The target is an SseB family protein from an unclassified Streptomyces, possibly just one domain of it: MLGEFRRTAVLVPIDPYGGLWSAHQGGVRWICAFSNEETLARFARTLEDAHRTWEYRTILGARLLDVLVPKLGVPAGVALDAGSEEGVLFPPVEGVVPASAVVDLGGGK

The starting design is a 73-residue minibinder: SREKLPNGTYRFDVEEPGGEPPEVDENQDDEELLRMLKRGMKYSDSARASRETLRLIRRLIREKHPEFLPYLQ

Modelled complex:
Amino acid sequence: MLGEFRRTAVLVPIDPYGGLWSAHQGGVRWICAFSNEETLARFARTLEDAHRTWEYRTILGARLLDVLVPKLGVPAGVALDAGSEEGVLFPPVEGVVPASAVVDLGGGK
Amino acid sequence: SREKLPNGTYRFDVEEPGGEPPEVDENQDDEELLRMLKRGMKYSDSARASRETLRLIRRLIREKHPEFLPYLQ
Repeated sequence: MLGEFRRTAVLVPIDPYGGLWSAHQGGVRWICAFSNEETLARFARTLEDAHRTWEYRTILGARLLDVLVPKLGVPAGVALDAGSEEGVLFPPVEGVVPASAVVDLGGGK
Repeated sequence: SREKLPNGTYRFDVEEPGGEPPEVDENQDDEELLRMLKRGMKYSDSARASRETLRLIRRLIREKHPEFLPYLQ
């Protein structure tokens, strides 16, 4: 869950041009993070141009949510283990990210 | 098959993944990581890479986060 994620070092893949992997969906920039090399490999094998070797940085979950998301300058969250059955999203909502990074995902208006 | 590179990056063979994540590199700083995130936005917004990644995220919303369904495009 969220508390466990915040205490966990997660893997964020590096793309061929040296950037950290993300995707934009529904007005939110989803940083792609993985629990281990097995879940990252599962994601990588679903991509059309998957390479055999992949690079990544390890980043504490709390650092992604509390530091990087607020500084990115766009609505952002984390997609953990996309491509795995146990995958989950950490959206930019109250209680997940700092108040300055919370966005209204269309609720109530 | 994990290899540690000088800049705190790890590399591995997708056919031989390890089980435990490596330790966080204490030397990486927030400004570097932020620059890497911004750089990655350009690559991941390409039609091919974005389409494949988005398919997995949309599946995740439909299967695990139905509260976000109204916001899918």

The site is broad. The binder's strand pairs with the target's at W54 and Y56, near the charged target residues E37, E55 and R57. Its first helix covers a hydrophobic patch around target L20, I59, L68 and L72, and its later helices lie across target Q25, W30, F43 and L89.

All structures and changes in binding here come from computation, not measurement. Each mutant carries replacements in the binder and is compared with the parent, the best design so far.

## Mutant 1: loop positions 8 and 25

What does G8→D/D25→P do?

Prediction: Computed binding holds steady, and the parent stays. Both positions originally just graze the target. D8 now makes backbone hydrogen bonds to target T58 and P25 rests on target I59, but binder T9 loses its contacts, which may cancel the gain.

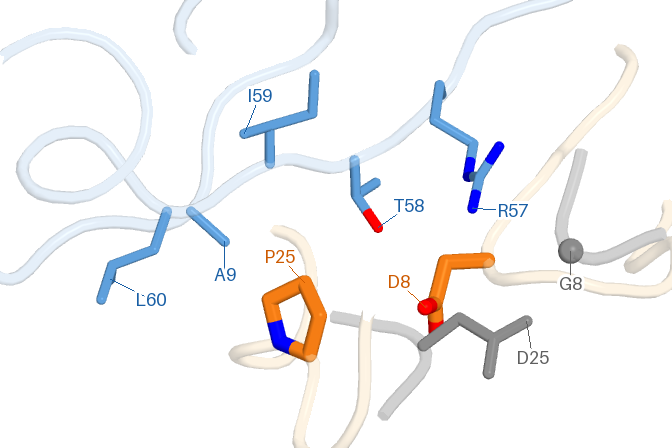
G8→D/D25→P beside target R57, T58 and I59, with old side chains gray, new ones orange and target residues blue. Each close-up shows one of several predicted models, with close polar atoms joined by dashes; some don't hold up in repeat predictions, and the text doesn't count them.

## Mutant 2: two glutamates

Does removing two negative charges with E15→Y/E52→Q matter?

Prediction: The mutant comes out level with the parent. Y15 lies against target R45 and R52. Q52 relieves a like-charge pairing with target E48 but drops a hydrogen bond to its backbone, plausibly an even trade.

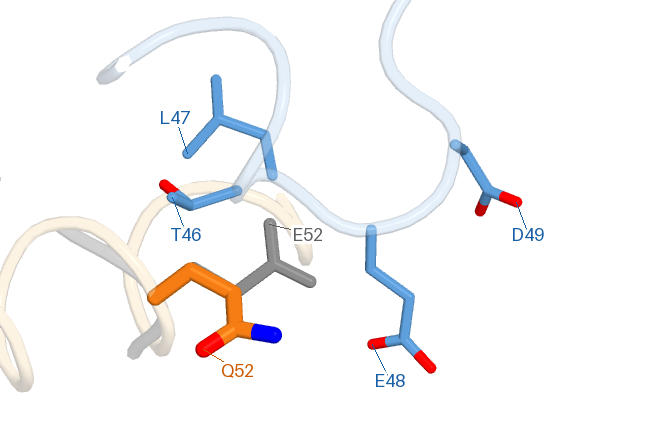
E52→Q beside target L47 and E48.

## Mutant 3: strand and loop

How does Y10→W/G18→S fare?

Prediction: The predicted effect is neutral. Both positions keep their backbone hydrogen bonds, to target Y56 and E37 respectively, and such bonds need no particular side chain. The larger ring still leans on target Y56 but leaves T58.

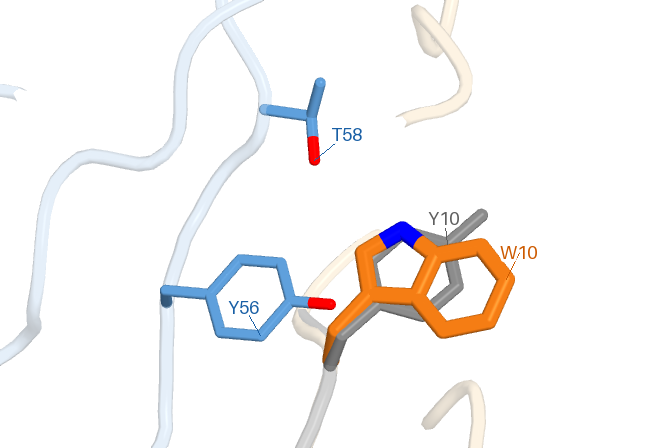
Y10→W beside target Y56 and T58.

## Mutant 4: two charge reversals

What happens with R2→E/D29→R?

Prediction: Computed binding goes down, so the parent is kept. Binder R2 had a salt bridge to target E37 and a hydrogen bond to Y56, and E2 has neither. R29 bonds to the backbone of target T58 but brings positive charge close to R57, which loses hydrogen bonds from binder N7 and T9. Either replacement could be responsible.

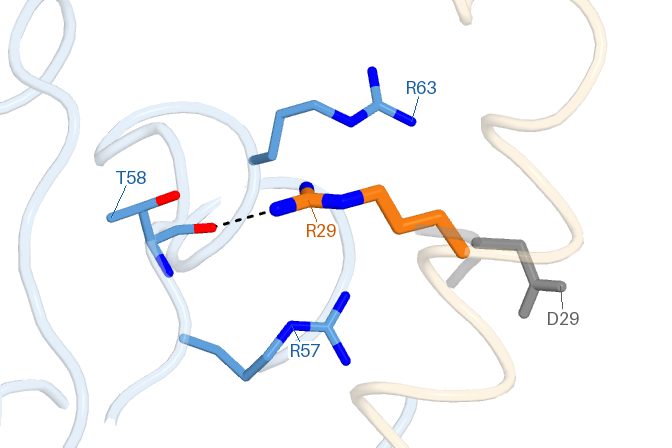
D29→R among target R57, T58 and R63.

## Mutant 5: hydroxyls in the loops

Does G8→Y/E23→S shift the balance?

Prediction: By the model, it is about as likely to bind as the parent. Despite its size, Y8 only skims the target's strand. S23 makes the same backbone hydrogen bond to target T58 that glutamate did.

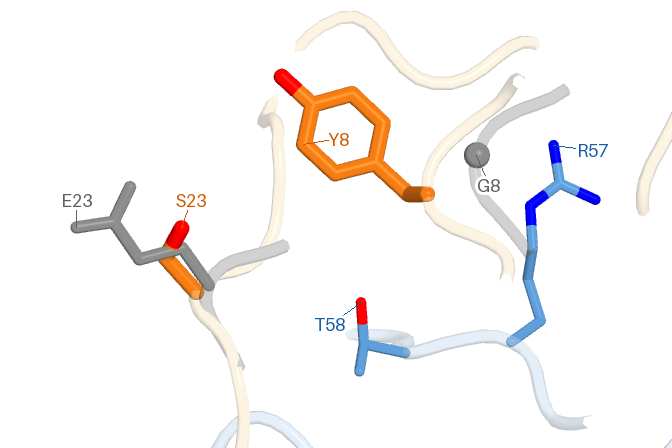
G8→Y/E23→S near target R57 and T58.

## Mutant 6: a new pairing

What comes of combining Y10→W/E52→Q?

Prediction: Modelled binding is essentially unchanged. W10 again preserves the strand pairing with target Y56. This time Q52 keeps the bond to the backbone of target E48 while shedding the charge, which suggests that the repulsion there costs little.

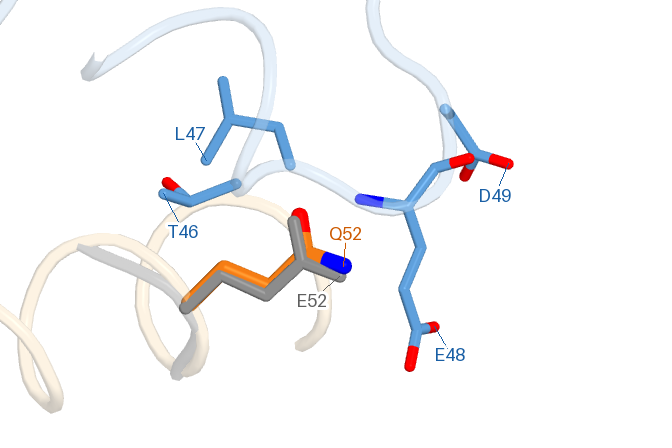
E52→Q alongside target residues T46 to D49.

## Mutant 7: rings for charges

How does the design respond to D45→W/R58→H?

Prediction: It ties with the parent. Position 45 gives up a salt bridge to target R29 and puts its new ring against target D15, P16, Y17 and W21. Binder Y43 loses most of that same patch, so one aromatic seems to substitute for another. H58 lacks arginine's hydrogen bond to target Q25.

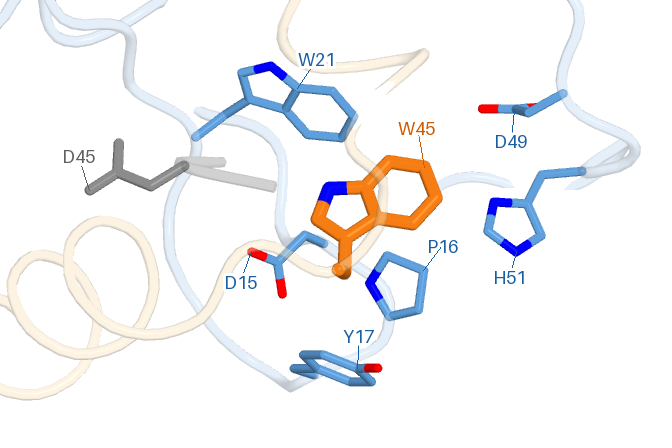
D45→W near target P16, Y17 and W21, with the old binder laid onto the new pose.

## Mutant 8: along the first helix

What is the effect of E32→D/Y43→R?

Prediction: Computed binding stays about where it was. The shorter D32 still forms the salt bridge to target R57. R43 retains target Y17 but gives up D15, P16 and W21, so the tyrosine's wider coverage appears dispensable.

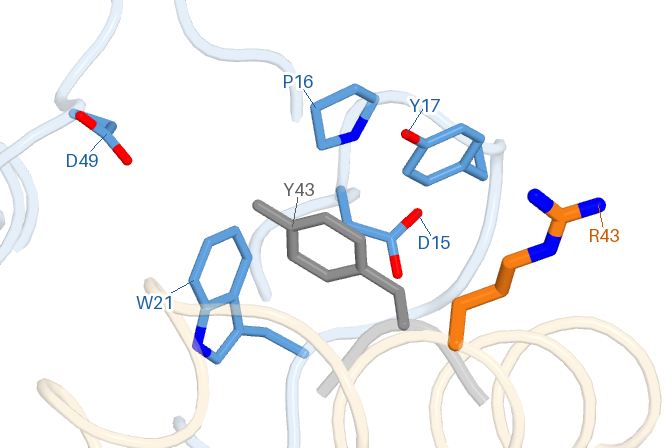
Y43→R beside target D15, P16, Y17 and W21.

## Mutant 9: two hydrophobic positions

Where does V14→P/L54→A land?

Prediction: It comes out ahead and becomes the parent. V14 touched target A41, R52 and W54, with backbone hydrogen bonds to R45 and R52. P14 loses those bonds and nestles among target A41, A44, A50 and W54. A54 largely withdraws from target A23, H24 and Q25, where leucine sat.

A compact, rigid proline plausibly suits the alanine-lined surface and steadies the loop, although its effect cannot be separated from that of L54→A.

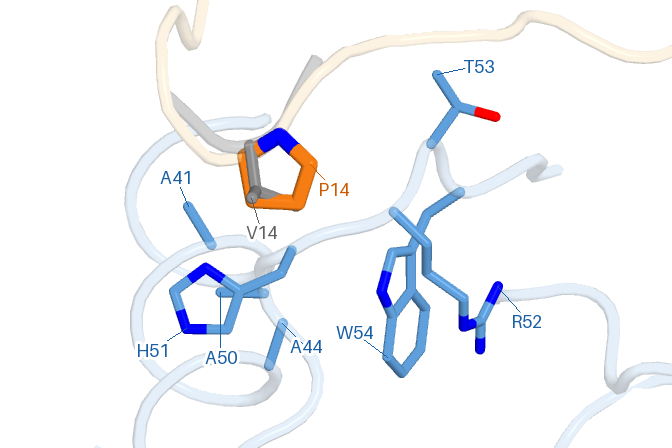
V14→P among target A41, A44, A50 and W54.

## Mutant 10: basic to acidic

On this parent, what does R2→E/K38→E do?

Prediction: No clear change in binding is expected. E2 turns the salt bridge with target E37 into a like-charge encounter, and E38 loses only a glancing touch on target K71 and L72. This tolerance hints that D29→R was the trouble in mutant 4, though the parents differ.

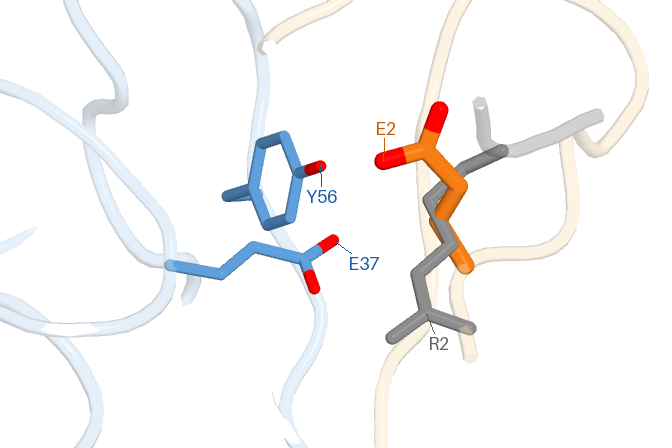
R2→E near target E37 and Y56.

## Mutant 11: two aspartates

Does S50→D/Y71→D make a difference?

Prediction: The predicted effect is roughly nil. Where serine made little contact, D50 gains a salt bridge to target R29 and a hydrogen bond to the backbone of H24. D71 abandons the tyrosine's hold on target L105 and G106, so gain and loss may offset each other.

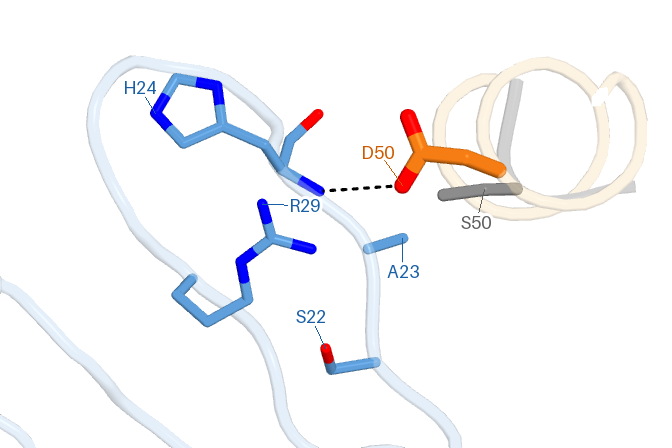
S50→D beside target A23, H24 and R29.

## Mutant 12: larger hydrophobic side chains

What follows from V24→M/I57→W?

Prediction: The pair is predicted to weaken binding and is not kept. M24 holds target L60 but loses A9. W57 stays against target Q25, W30 and A79, exchanging L89 for A82. On the same helix, binder T53 loses its hydrogen bond to target W21, and binder L60 leaves target V88. The bulky ring may unseat the helix, though M24 could contribute too.

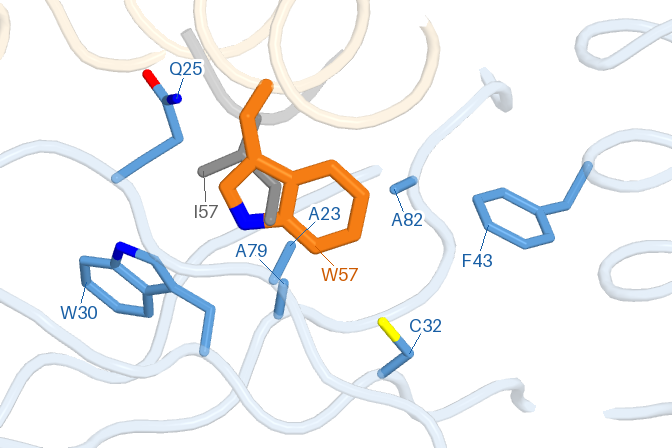
I57→W among target Q25, W30, A79 and A82.

## Mutant 13: two arginines

How does L34→R/E52→R compare?

Prediction: It draws level with the parent. R52 forms a salt bridge with target E48, which glutamate could not do. R34 stays against target K71 but loses leucine's hydrophobic contact with target L72, perhaps using up any benefit.

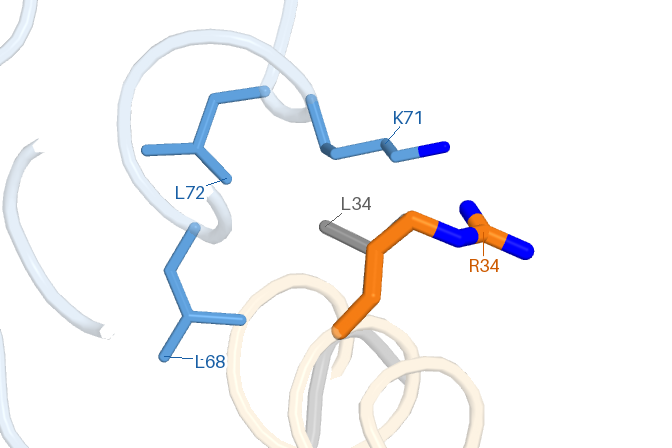
L34→R beside target L68, K71 and L72.

## Mutant 14: two glutamines

What about Q28→M/Q73→T?

Prediction: Computed binding is much the same. M28 trades a hydrogen bond to the backbone of target T58 for contact with R57, and keeps its own backbone bond to target R63. Position 73 has no lasting contact in either form.

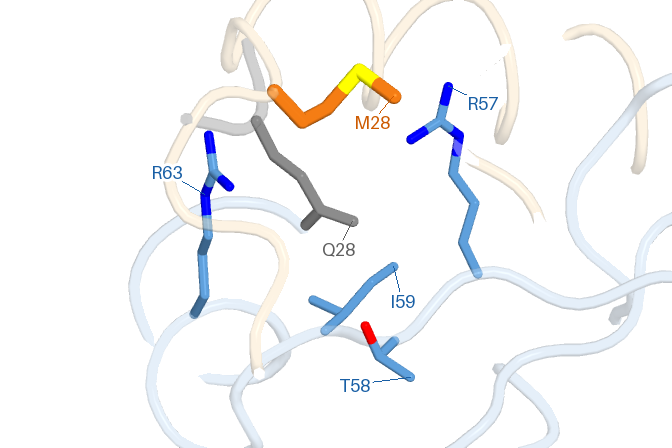
Q28→M near target R57, T58 and R63.

## Mutant 15: one larger, one smaller

Does Y10→W/E15→A change anything?

Prediction: The model finds it neither more nor less likely to bind. W10 keeps its pairing with target Y56 and loses T58. E15 only brushed target A50 and H51, so alanine probably removes little.

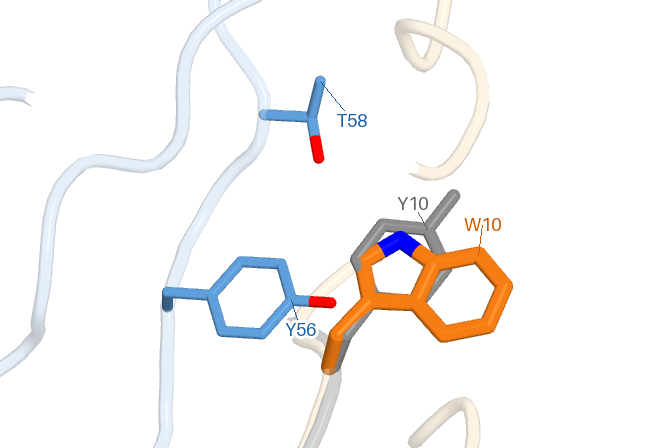
Y10→W with target Y56 and T58.

## Mutant 16: a loop and a helix end

What does D25→P/K64→H bring?

Prediction: Modelled binding stays flat. Like the aspartate, P25 hardly reaches target T58. H64 reproduces lysine's hydrogen bonds to the backbone of target E85 and G87, suggesting that either donor serves.

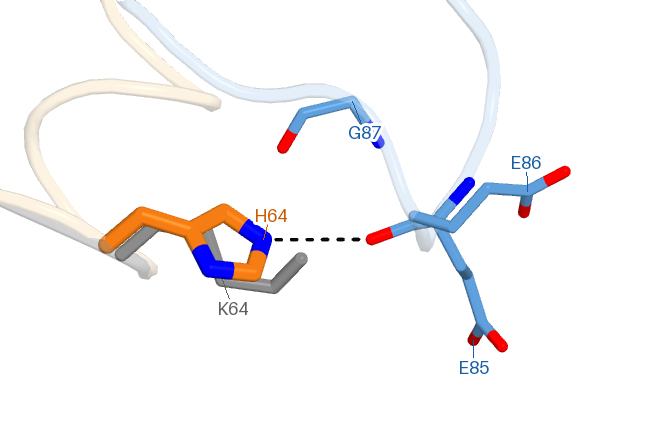
K64→H beside target E85, E86 and G87.

## Mutant 17: a proline and a charge reversal

How does E23→P/K42→E turn out?

Prediction: Computed binding goes up, making this the new parent. The contacts do not readily explain why. P23 keeps the backbone hydrogen bond to target T58, and position 42 has no stable contact before or after. Nearby, binder P21 newly meets target N36. A third consecutive proline may stiffen the loop in a useful shape, but the charge change could also matter.

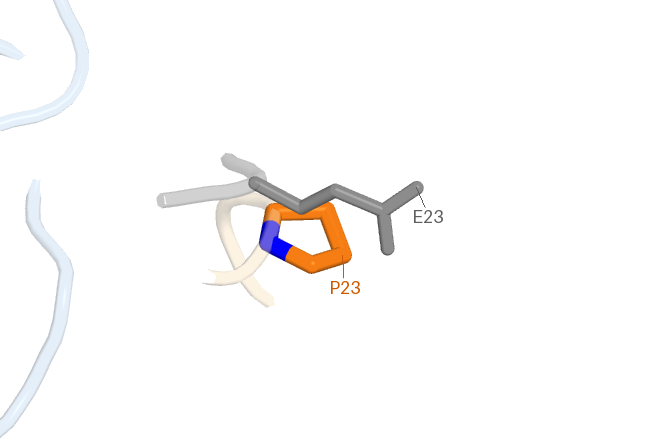
E23→P, with no target residue close enough to be drawn.

## Mutant 18: both ends of the first helix

What is the result of E31→D/Y43→H?

Prediction: The effect on computed binding is neutral. Either acid at position 31 merely grazes target K71. H43 keeps target Y17 and releases D15 and P16, much as arginine did in mutant 8.

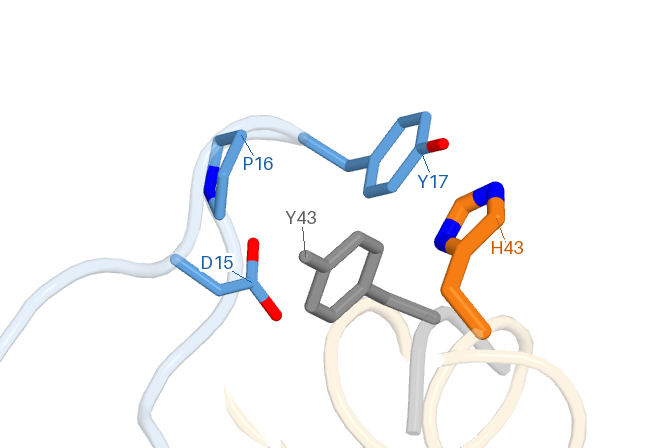
Y43→H beside target D15, P16 and Y17.

## Mutant 19: tryptophan with proline

Does Y10→W/D25→P move this parent?

Prediction: The two designs come out even, and the parent stays. W10 matches tyrosine's contacts with target Y56, while position 25 remains at the fringe of target T58. Binder T9 switches its hydrogen bond from target E55 to R57, with no apparent consequence.

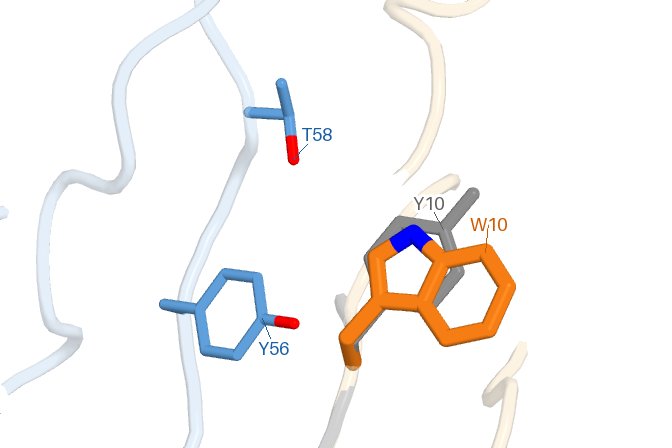
Y10→W next to target Y56 and T58.

## What this target wants

The best design carries V14→P/L54→A and E23→P/K42→E, and comes out ahead of the start in the prediction, with a confidently modelled interface: SREKLPNGTYRFDPEEPGGEPPPVDENQDDEELLRMLKRGMEYSDSARASRETARLIRRLIREKHPEFLPYLQ

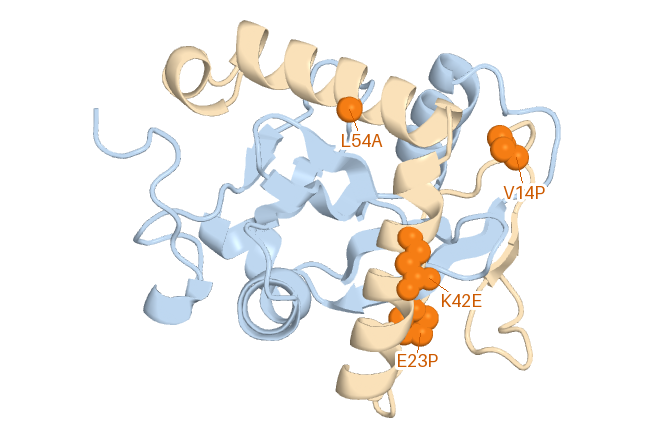
The final complex, with the target pale blue, the binder pale orange and side chains that differ from the start shown as orange spheres.

The predictions favor a binder that pairs with the target's strand through aromatic residues at 10 and 12, with tyrosine or tryptophan serving equally at 10. Binder L33, M36 and L37 cover one hydrophobic patch, and L56, I57, L60 and I61 cover another. Binder R11, D30 and E32 meet opposite charges at target E55, R63 and R57. Most of these positions are never varied, so their importance is inferred from the modelled structure.

Both predicted gains include a loop proline: P14 together with a small alanine at 54, and P23 together with glutamate at 42. Placement seems to matter, since mutants with proline at 25 bring no gain. Binder positions 8, 15, 43 and 52 accept varied side chains, and an added salt bridge does not guarantee better computed binding.

The predictions disfavor extra bulk at binder 24 and 57 together, and the paired charge reversals at 2 and 29. They point toward moderately sized hydrophobic side chains facing target A9 and W30, and away from new positive charge beside target R57.